# Designing a minibinder for a Rufibacter response regulator

Our target is a response regulator from Rufibacter: MGKVSLFRPLFFNIVKLAKRILLVDDDSSYLFILKHRIARIDASVRMVTAANGAEALGILEGDALRKEMPDIIITDIEMPVMGGIAFTREAARLGLVDFSRTRVILNSQGSRYGSIDWGTDHPGAAFFPKPLTEECLRGIFG

We start from this minibinder: SKSEKKEKAIEKELKKAKKQLKKYAKIFKNKNKKIVKMIKKAMKLIDKYLNAPKKTSESFEKFLKEFLSFIEKLDKLEEEFEEEEEAKEQ

Predicted structure:
């Protein structure tokens, strides 16, 4: 147990009031559009991005060290290095995400993913086809 | 709206943080000038954000990064101050 900091609680008390969102996608243009749409819905949101599942795991490990966890993860399924299904399974296995506390969104262009019962294959995750519209995002953030 | 409630909660927490920083500045006033100076910079940053005419996700993220930077500097300065005070007692 570390020493009590006089100053760090001032920062932490503010940060925990803002919703934290992890966006994982190798398409930087889509990430730009998605960030813009989310900011229009909630200007106080804290957004962090990763280009693949391995980078996303690194971010979650850093979060765990700070006793944080994203409120929402939106991840592409097919990405180089590590895809979204492998990433979210590994994050859950390592205890870096808890599906009762973190809303996990799988967001992909692949039409075959729309017919899968995600409750069976990836409990706690929801699927939305690309692009995430403002209407869908309001539902996710609602 | 949910967004307006969150924004007000954040502003209330920032005002609490500024109030606490004022208390710390008084405690360190005659003990460590570097800490007091850094506290005053952090308080100015809070005021700049609170008084901004428009608050966006980008301006909030920028504020958080800058505020964290001041907090980390304050932690270091406090650690150095405590080490110096402990050395004097030996």
């Amino acid at each position: 147990m570390g020493k009590v900091s006089l100053f760090r609680p001032l920062f932490f008390n503010i940060v925990k009031l803002a919703k934290r969102i992890l966006l994982v996608d190798d398409d930087s243009s889509y990430l730009f559009i998605l960030k813009h749409r989310i900011a229009r819905i909630d200007a106080s949101v804290r957004m962090v991005t990763a280009a693949n599942g391995a980078e996303a795991l690194g971010i979650l490990e850093g979060d765990a060290l700070r006793k944080e966890m994203p409120d929402i993860i939106i991840t592409d399924i097919e990405m180089p290095v590590m895809g979204g299904i492998a990433f979210t399974r590994e994050a859950a296995r390592l205890g870096l995400v808890d599906f009762s506390r973190t809303r996990v969104i799988l967001n992909s262009q692949g039409s075959r993913y729309g017919s899968i019962d995600w409750g069976t294959d990836h409990p706690g995750a929801a699927f939305f086809p690309k692009p995430l519209t403002e209407e869908c995002l309001r539902g996710i953030f609602g | 709206s949910k967004s307006e409630k969150k924004e007000k909660a954040i502003e209330k927490e920032l005002k609490k943080a500024k109030k606490q920083l004022k208390k710390y500045a008084k405690i360190f006033k005659n003990k460590n000038k570097k800490i007091v100076k850094m506290i005053k910079k952090a308080m100015k940053l809070i005021d700049k954000y609170l008084n901004a005419p428009k608050k966006t996700s980008e301006s909030f993220e920028k504020f958080l990064k800058e505020f964290l930077s001041f907090i980390e500097k304050l932690d270091k300065l406090e650690e150095e101050f405590e080490e110096e005070e402990e050395a004097k007692e030996q």

Every structure and outcome here is a model's prediction, plausible but never measured.

## The ends of the binding face

Our first mutant, Ser3Gly/Ser57Pro/Leu74Gly, is favored by the calculation over the starting design and becomes the reference, the running best that we build on and compare against. Binder Ser57 hydrogen-bonds to the backbone of target Ala43 and Val45. Proline instead nestles against those residues and target Ala39 and Met47, a plausible home for a nonpolar ring. Both glycines only graze the target, but we cannot divide the credit.

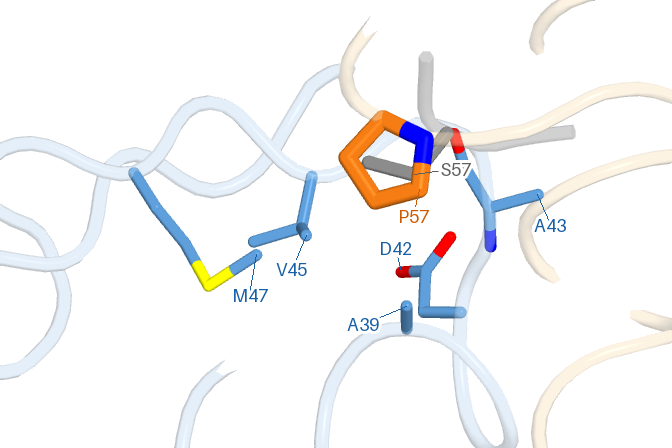
Ser57Pro, with the old side chain gray, the new one orange, and target residues including Ala39, Ala43, Val45 and Met47 blue. In every panel, a dashed line is a polar contact in that particular model; the description keeps to bonds found in a majority of the models.

With Ile10Ser/Glu86Tyr, predicted binding is greatly reduced. Binder Ile10 covers target Leu17 and Ala18; serine keeps only the leucine, and the pose shifts. Binder position 86 has no lasting contact either way, so lost hydrophobic cover is the likelier cause.

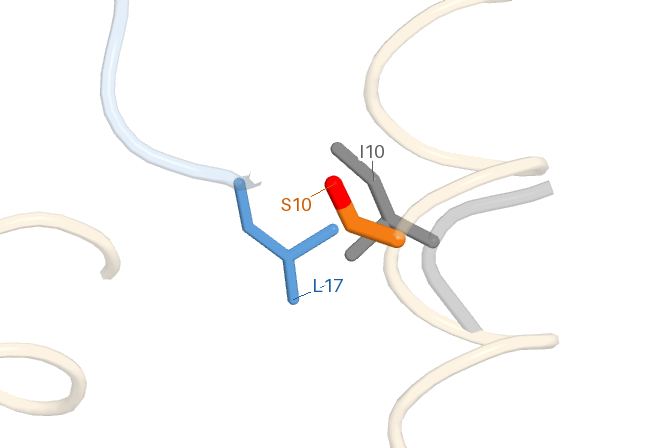
Ile10Ser beside target Leu17, with the old binder laid onto the new pose.

Lys6Arg/Leu68Gln improves predicted binding, and we keep both substitutions. Like the lysine, arginine sits near the positive charge of target Lys19, but it also lies along target Leu17 through Lys19 and forms a salt bridge with target Asp42. Binder Gln68 still touches target Phe11, and a further salt bridge appears between binder Glu61 and target Arg46.

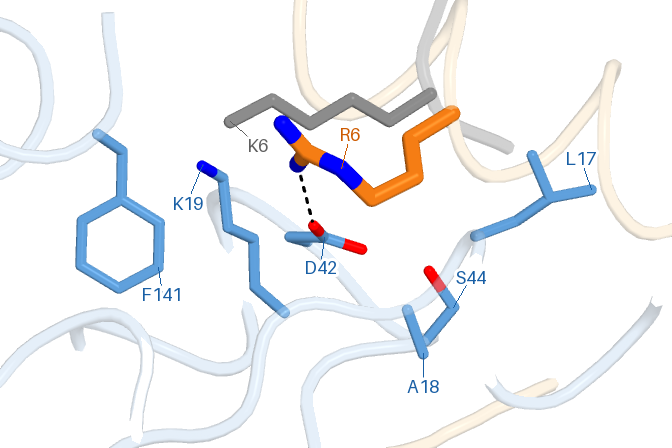
Lys6Arg among target Leu17, Ala18, Lys19 and Asp42.

## The hydrophobic center and its charged border

Now take Leu14Phe/Phe60Val, which the calculation strongly disfavors. Binder position 14 meets target Ile14 with either side chain. Binder Phe60, however, spans target Ile14, Ala18, Ser44 and Arg46, whereas valine merely brushes target Ala43 and Ser44, probably leaving that space underfilled.

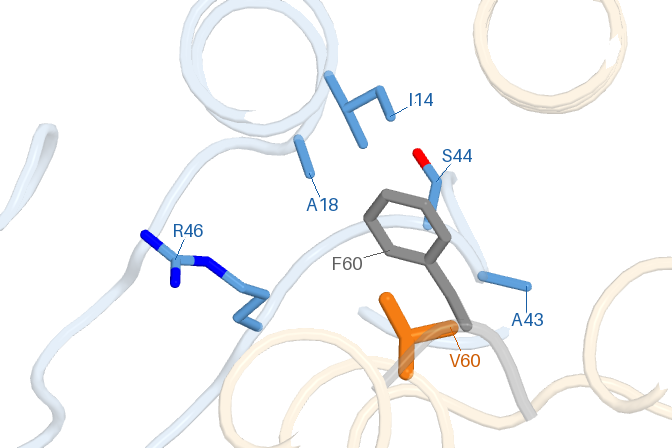
Phe60Val with target Ile14, Ala18, Ser44 and Arg46.

Arg6Phe/Ile39Ser/Glu78Gln is far less likely to bind, by the model. Phenylalanine cannot form the salt bridge to target Asp42, and serine nearly loses isoleucine's contact with target Phe7. Glutamine adds hydrogen bonds to the backbone of target Val4 and Leu6, apparently too little compensation.

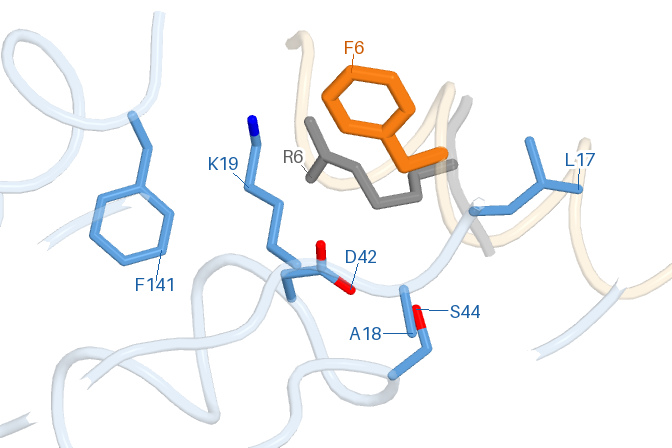
Arg6Phe near target Leu17, Lys19 and Asp42.

Ala17Ser/Gly74Leu leaves predicted binding about the same, so the reference stands. Serine touches target Leu10 just as alanine does. The restored leucine reaches target Phe7 while binder Met38 lets go of it, perhaps an even trade.

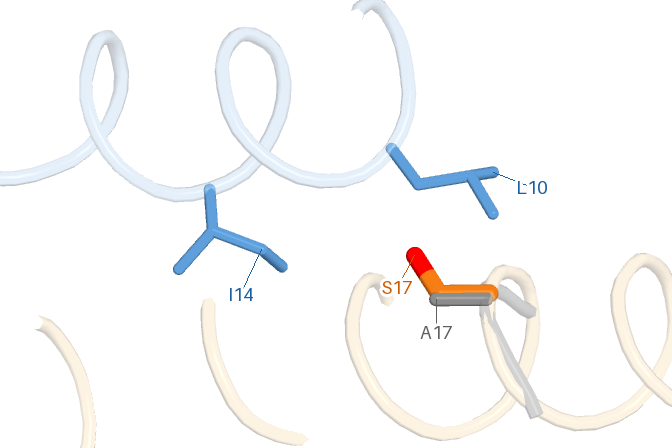
Ala17Ser beside target Leu10 and Ile14.

The calculation disfavors Glu7Asp/Glu13Val/Gln68Phe. The shorter acid hydrogen-bonds to target Ser44 instead of Ala43, still near the like charge of target Asp42. Valine keeps glutamate's partners, and phenylalanine touches target Arg8 as well as Phe11. These contacts offer no clear explanation.

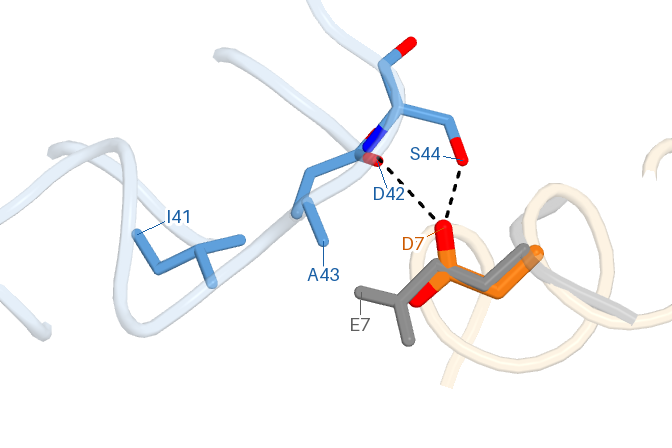
Glu7Asp with target Asp42, Ala43 and Ser44.

What about Arg6Lys/Glu7Asp/Glu61Gln? Predicted binding falls sharply. Lysine still pairs with target Asp42 but gives up arginine's contact along target Leu17 through Lys19. Aspartate finds no stable partner, glutamine loses the salt bridge to target Arg46, and the pose moves. Even conservative substitutions can together unsettle an interface.

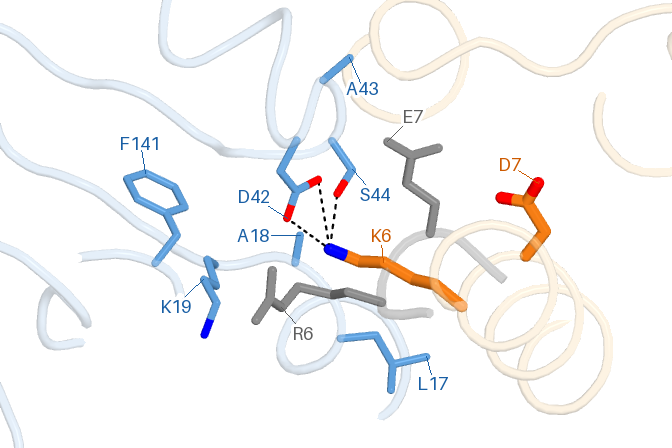
Arg6Lys/Glu7Asp near target Leu17, Lys19, Asp42 and Ser44.

## The binder's first helix and its neighbors

Glu13Ala/Leu14Ile/Ala52Ile is more likely to bind, by the model, and becomes the reference. Alanine drops glutamate's contacts with target Asn13 and Leu17, binder positions 13 and 14 both stay against target Ile14, and binder loop position 52 remains out of steady contact. Elsewhere, binder Leu64 gains target Val15 and binder Phe67 gains target Ile14, so the helices may seat better.

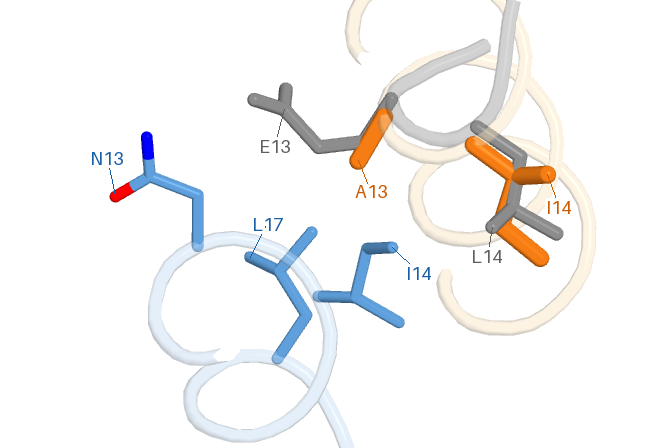
Glu13Ala/Leu14Ile facing target Asn13, Ile14 and Leu17.

For Lys2Ala/Ala13Glu/Lys54Asn, predicted binding is essentially unchanged, and we keep the reference. Alanine loses lysine's hydrogen bond to the backbone of target Gly142, while glutamate recovers target Asn13 and Leu17. Binder position 54 has no regular partner before or after. The effects may be small, or may cancel.

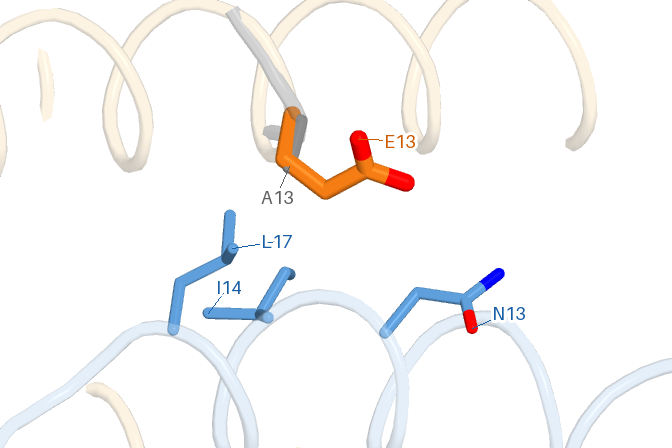
Ala13Glu facing target Asn13, Ile14 and Leu17.

Arg6Phe/Leu21Met/Gly74Tyr reduces predicted binding. Again the salt bridge to target Asp42 goes, and methionine loses leucine's contact with target Leu10. Tyrosine reaches target Leu6 and Phe7, but binder Tyr24 loses its hydrogen bond to the backbone of that leucine, suggesting that the new ring disturbs its neighbors.

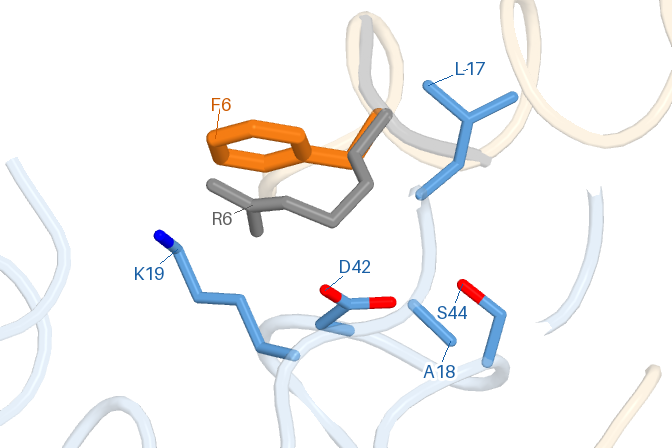
Arg6Phe with target Leu17, Ala18, Lys19 and Asp42.

Next, Glu7Tyr/Leu21Trp/Gln68Val is strongly disfavored by the calculation. Tyrosine removes a like charge near target Asp42, but also the hydrogen bond to the backbone of target Ala43. Valine keeps target Phe11. Tryptophan retains target Phe7 and Leu10 and hydrogen-bonds to target Leu6, yet binder Phe67 comes away from target Leu10, possibly through crowding.

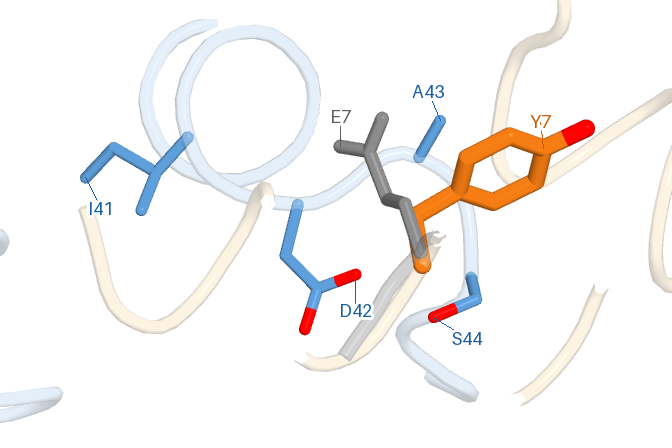
Glu7Tyr beside target Asp42, Ala43 and Ser44.

By the model, Arg6Leu/Leu21Phe/Glu61Val is much less likely to bind. Phenylalanine preserves leucine's contacts with target Phe7 and Leu10. The other substitutions exchange the salt bridges to target Asp42 and Arg46 for nonpolar contacts, which probably suit this charged patch poorly.

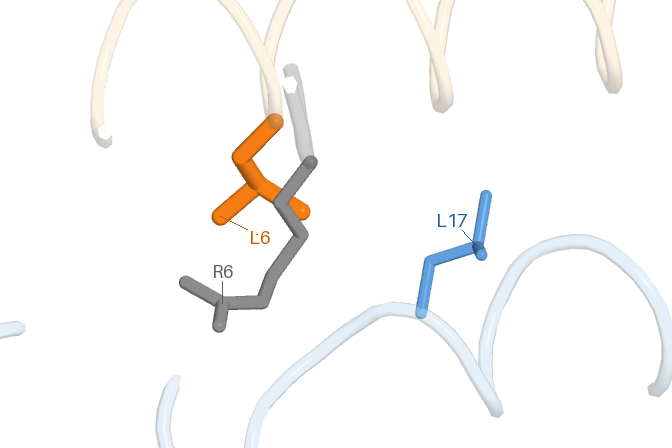
Arg6Leu beside target Leu17, with the old binder laid onto the new pose.

Lys2Leu/Arg6Val/Met38Tyr lowers predicted binding. Tyrosine takes over methionine's contact with target Phe7, but leucine loses the hydrogen bond to target Gly142. Valine only skims target Leu17 and Asp42, so arginine's reach and charge again seem to be missed.

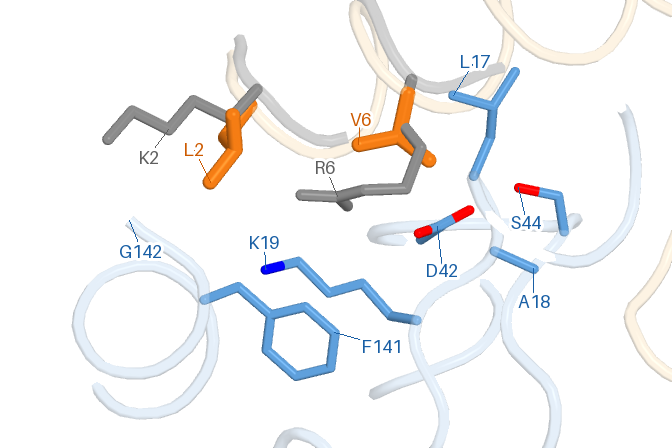
Lys2Leu/Arg6Val with target Leu17, Asp42, Phe141 and Gly142.

With Lys2Ser/Ala17Phe/Tyr24Val, we see a large drop in predicted binding. Where alanine hardly meets the target, phenylalanine presses against target Leu10, Phe11 and Ile14, but neighboring contacts disappear, as though it wedges the surfaces apart. Serine loses the hydrogen bond to target Gly142, and valine loses both tyrosine's hydrogen bond to target Leu6 and its contact with target Phe7.

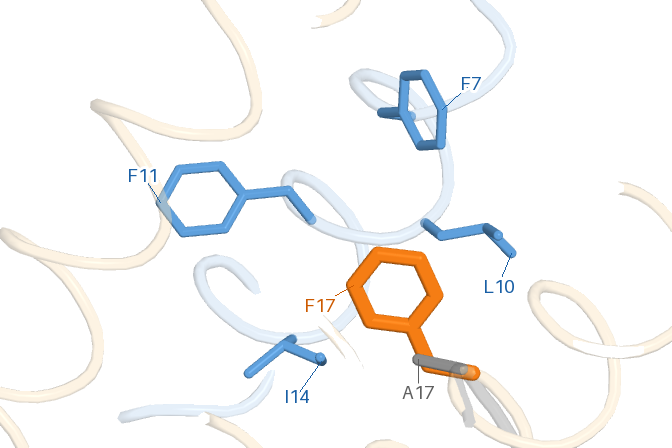
Ala17Phe among target Phe7, Leu10, Phe11 and Ile14.

The calculation is roughly indifferent to Ala13Glu/Ile27Met, and the reference stays. Glutamate regains target Asn13 and Leu17, while neither residue at binder position 27 engages the target. Since restoring glutamate is twice neutral, the earlier gain probably owes little to binder Ala13.

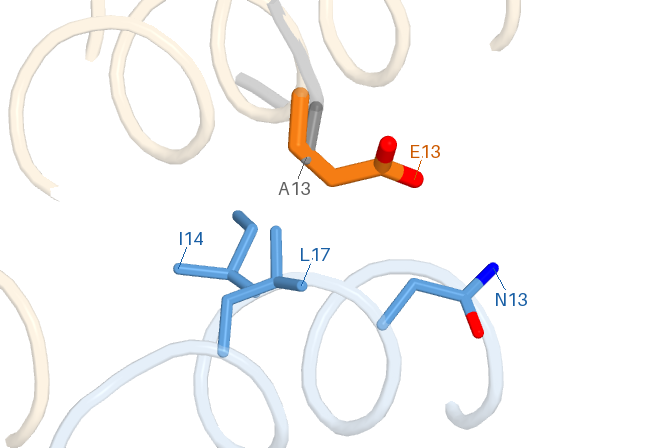
Ala13Glu alongside target Asn13, Ile14 and Leu17.

## Along the binder's third helix

Met38Ala/Phe60Leu/Glu61Tyr greatly reduces predicted binding. Alanine no longer reaches target Phe7, leucine keeps only target Ser44 from phenylalanine's broad footprint, and tyrosine forfeits the salt bridge to target Arg46. Any of these could matter, though both smaller residues tried at binder position 60 accompany large losses.

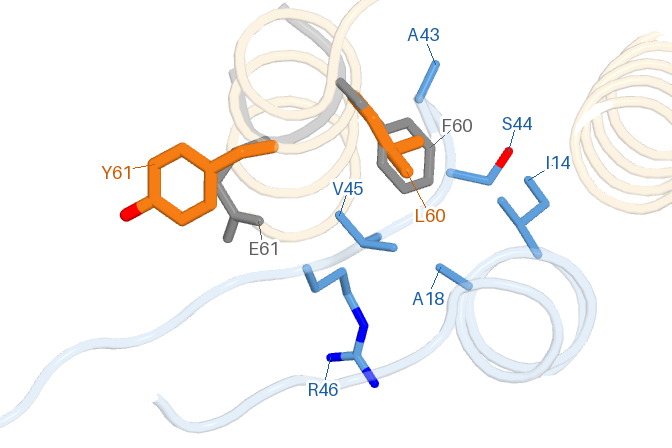
Phe60Leu/Glu61Tyr with target Ile14, Ala18, Ser44 and Arg46.

Phe67Gln/Gly74Met/Glu78Asp is less likely to bind, by the model. Binder Phe67 lies across target Leu10, Phe11 and Ile14, of which the polar glutamine retains only Phe11. The shorter acid loses its hydrogen bond to the backbone of target Leu6. Methionine's added contact with target Phe7 apparently cannot make up for this.

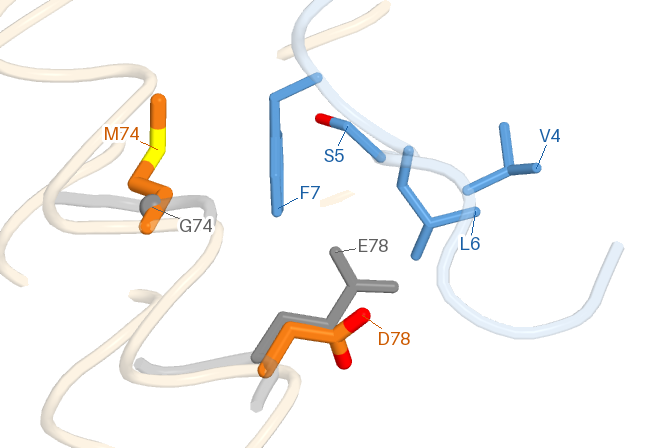
Gly74Met/Glu78Asp near target Val4, Ser5, Leu6 and Phe7.

The calculation strongly disfavors Ala13Leu/Ile14Tyr/Asp75Tyr. The model cannot place this mutant reliably, so we can reason only from the old contacts. Larger side chains might crowd target Ile14, and replacing binder Asp75 removes the carboxylate that hydrogen-bonds to target Ser5 and pairs with target Arg8.

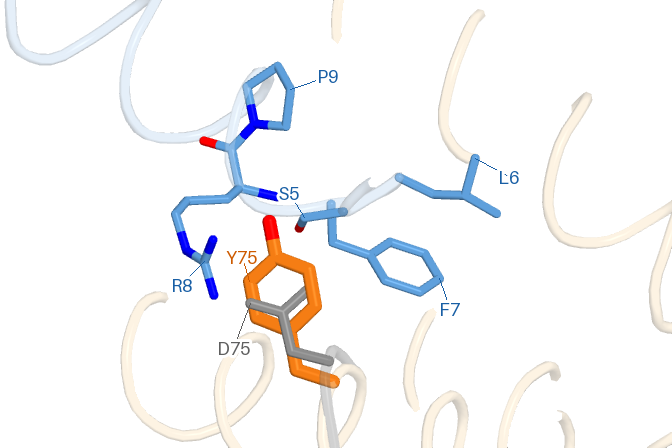
Asp75Tyr near target Ser5 and Arg8, with the mutant laid onto the reference's pose.

## The whole interface

The best design overall carries Ser3Gly/Lys6Arg/Glu13Ala/Leu14Ile/Ala52Ile/Ser57Pro/Leu68Gln/Leu74Gly. Its predicted binding is greatly improved over the start, and its interface is modelled with confidence.

Here is its sequence: SKGEKREKAIEKAIKKAKKQLKKYAKIFKNKNKKIVKMIKKAMKLIDKYLNIPKKTPESFEKFLKEFQSFIEKGDKLEEEFEEEEEAKEQ

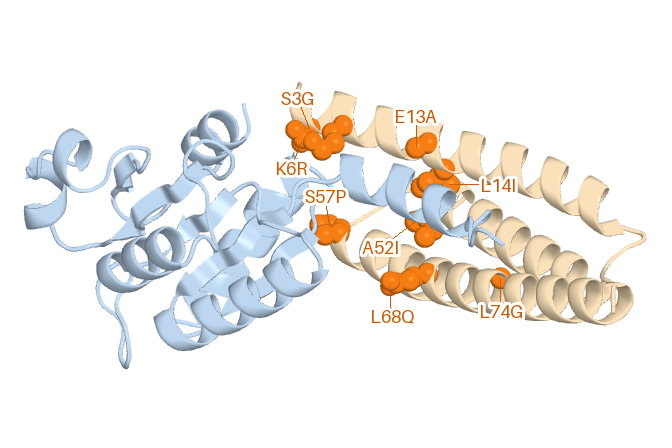
The final complex, with the target pale blue, the binder pale orange, and side chains that differ from the start as orange spheres.

So what does this target want? Our substitutions always come in groups, so each preference is an inference. The predictions favor a hydrophobic face against the target's stretch from Leu6 to Ala18: aromatic rings at binder positions 24, 60 and 67, aliphatic side chains at 10, 14, 21 and 39, and something small at 17. They also favor the design with binder Pro57 against target Ala43 and Val45.

Around that face, they favor matched charges: binder Arg6 with target Asp42, binder Glu61 with target Arg46, and binder Asp75 with target Arg8. Binder Glu7 and Glu78 add hydrogen bonds to the target backbone. There is latitude at binder position 13, for alanine or glutamate, and at 74, for glycine or leucine.

By these predictions, we should avoid shrinking the aromatic anchors, trading salt bridges for nonpolar contact, and putting large rings where smaller side chains already fit.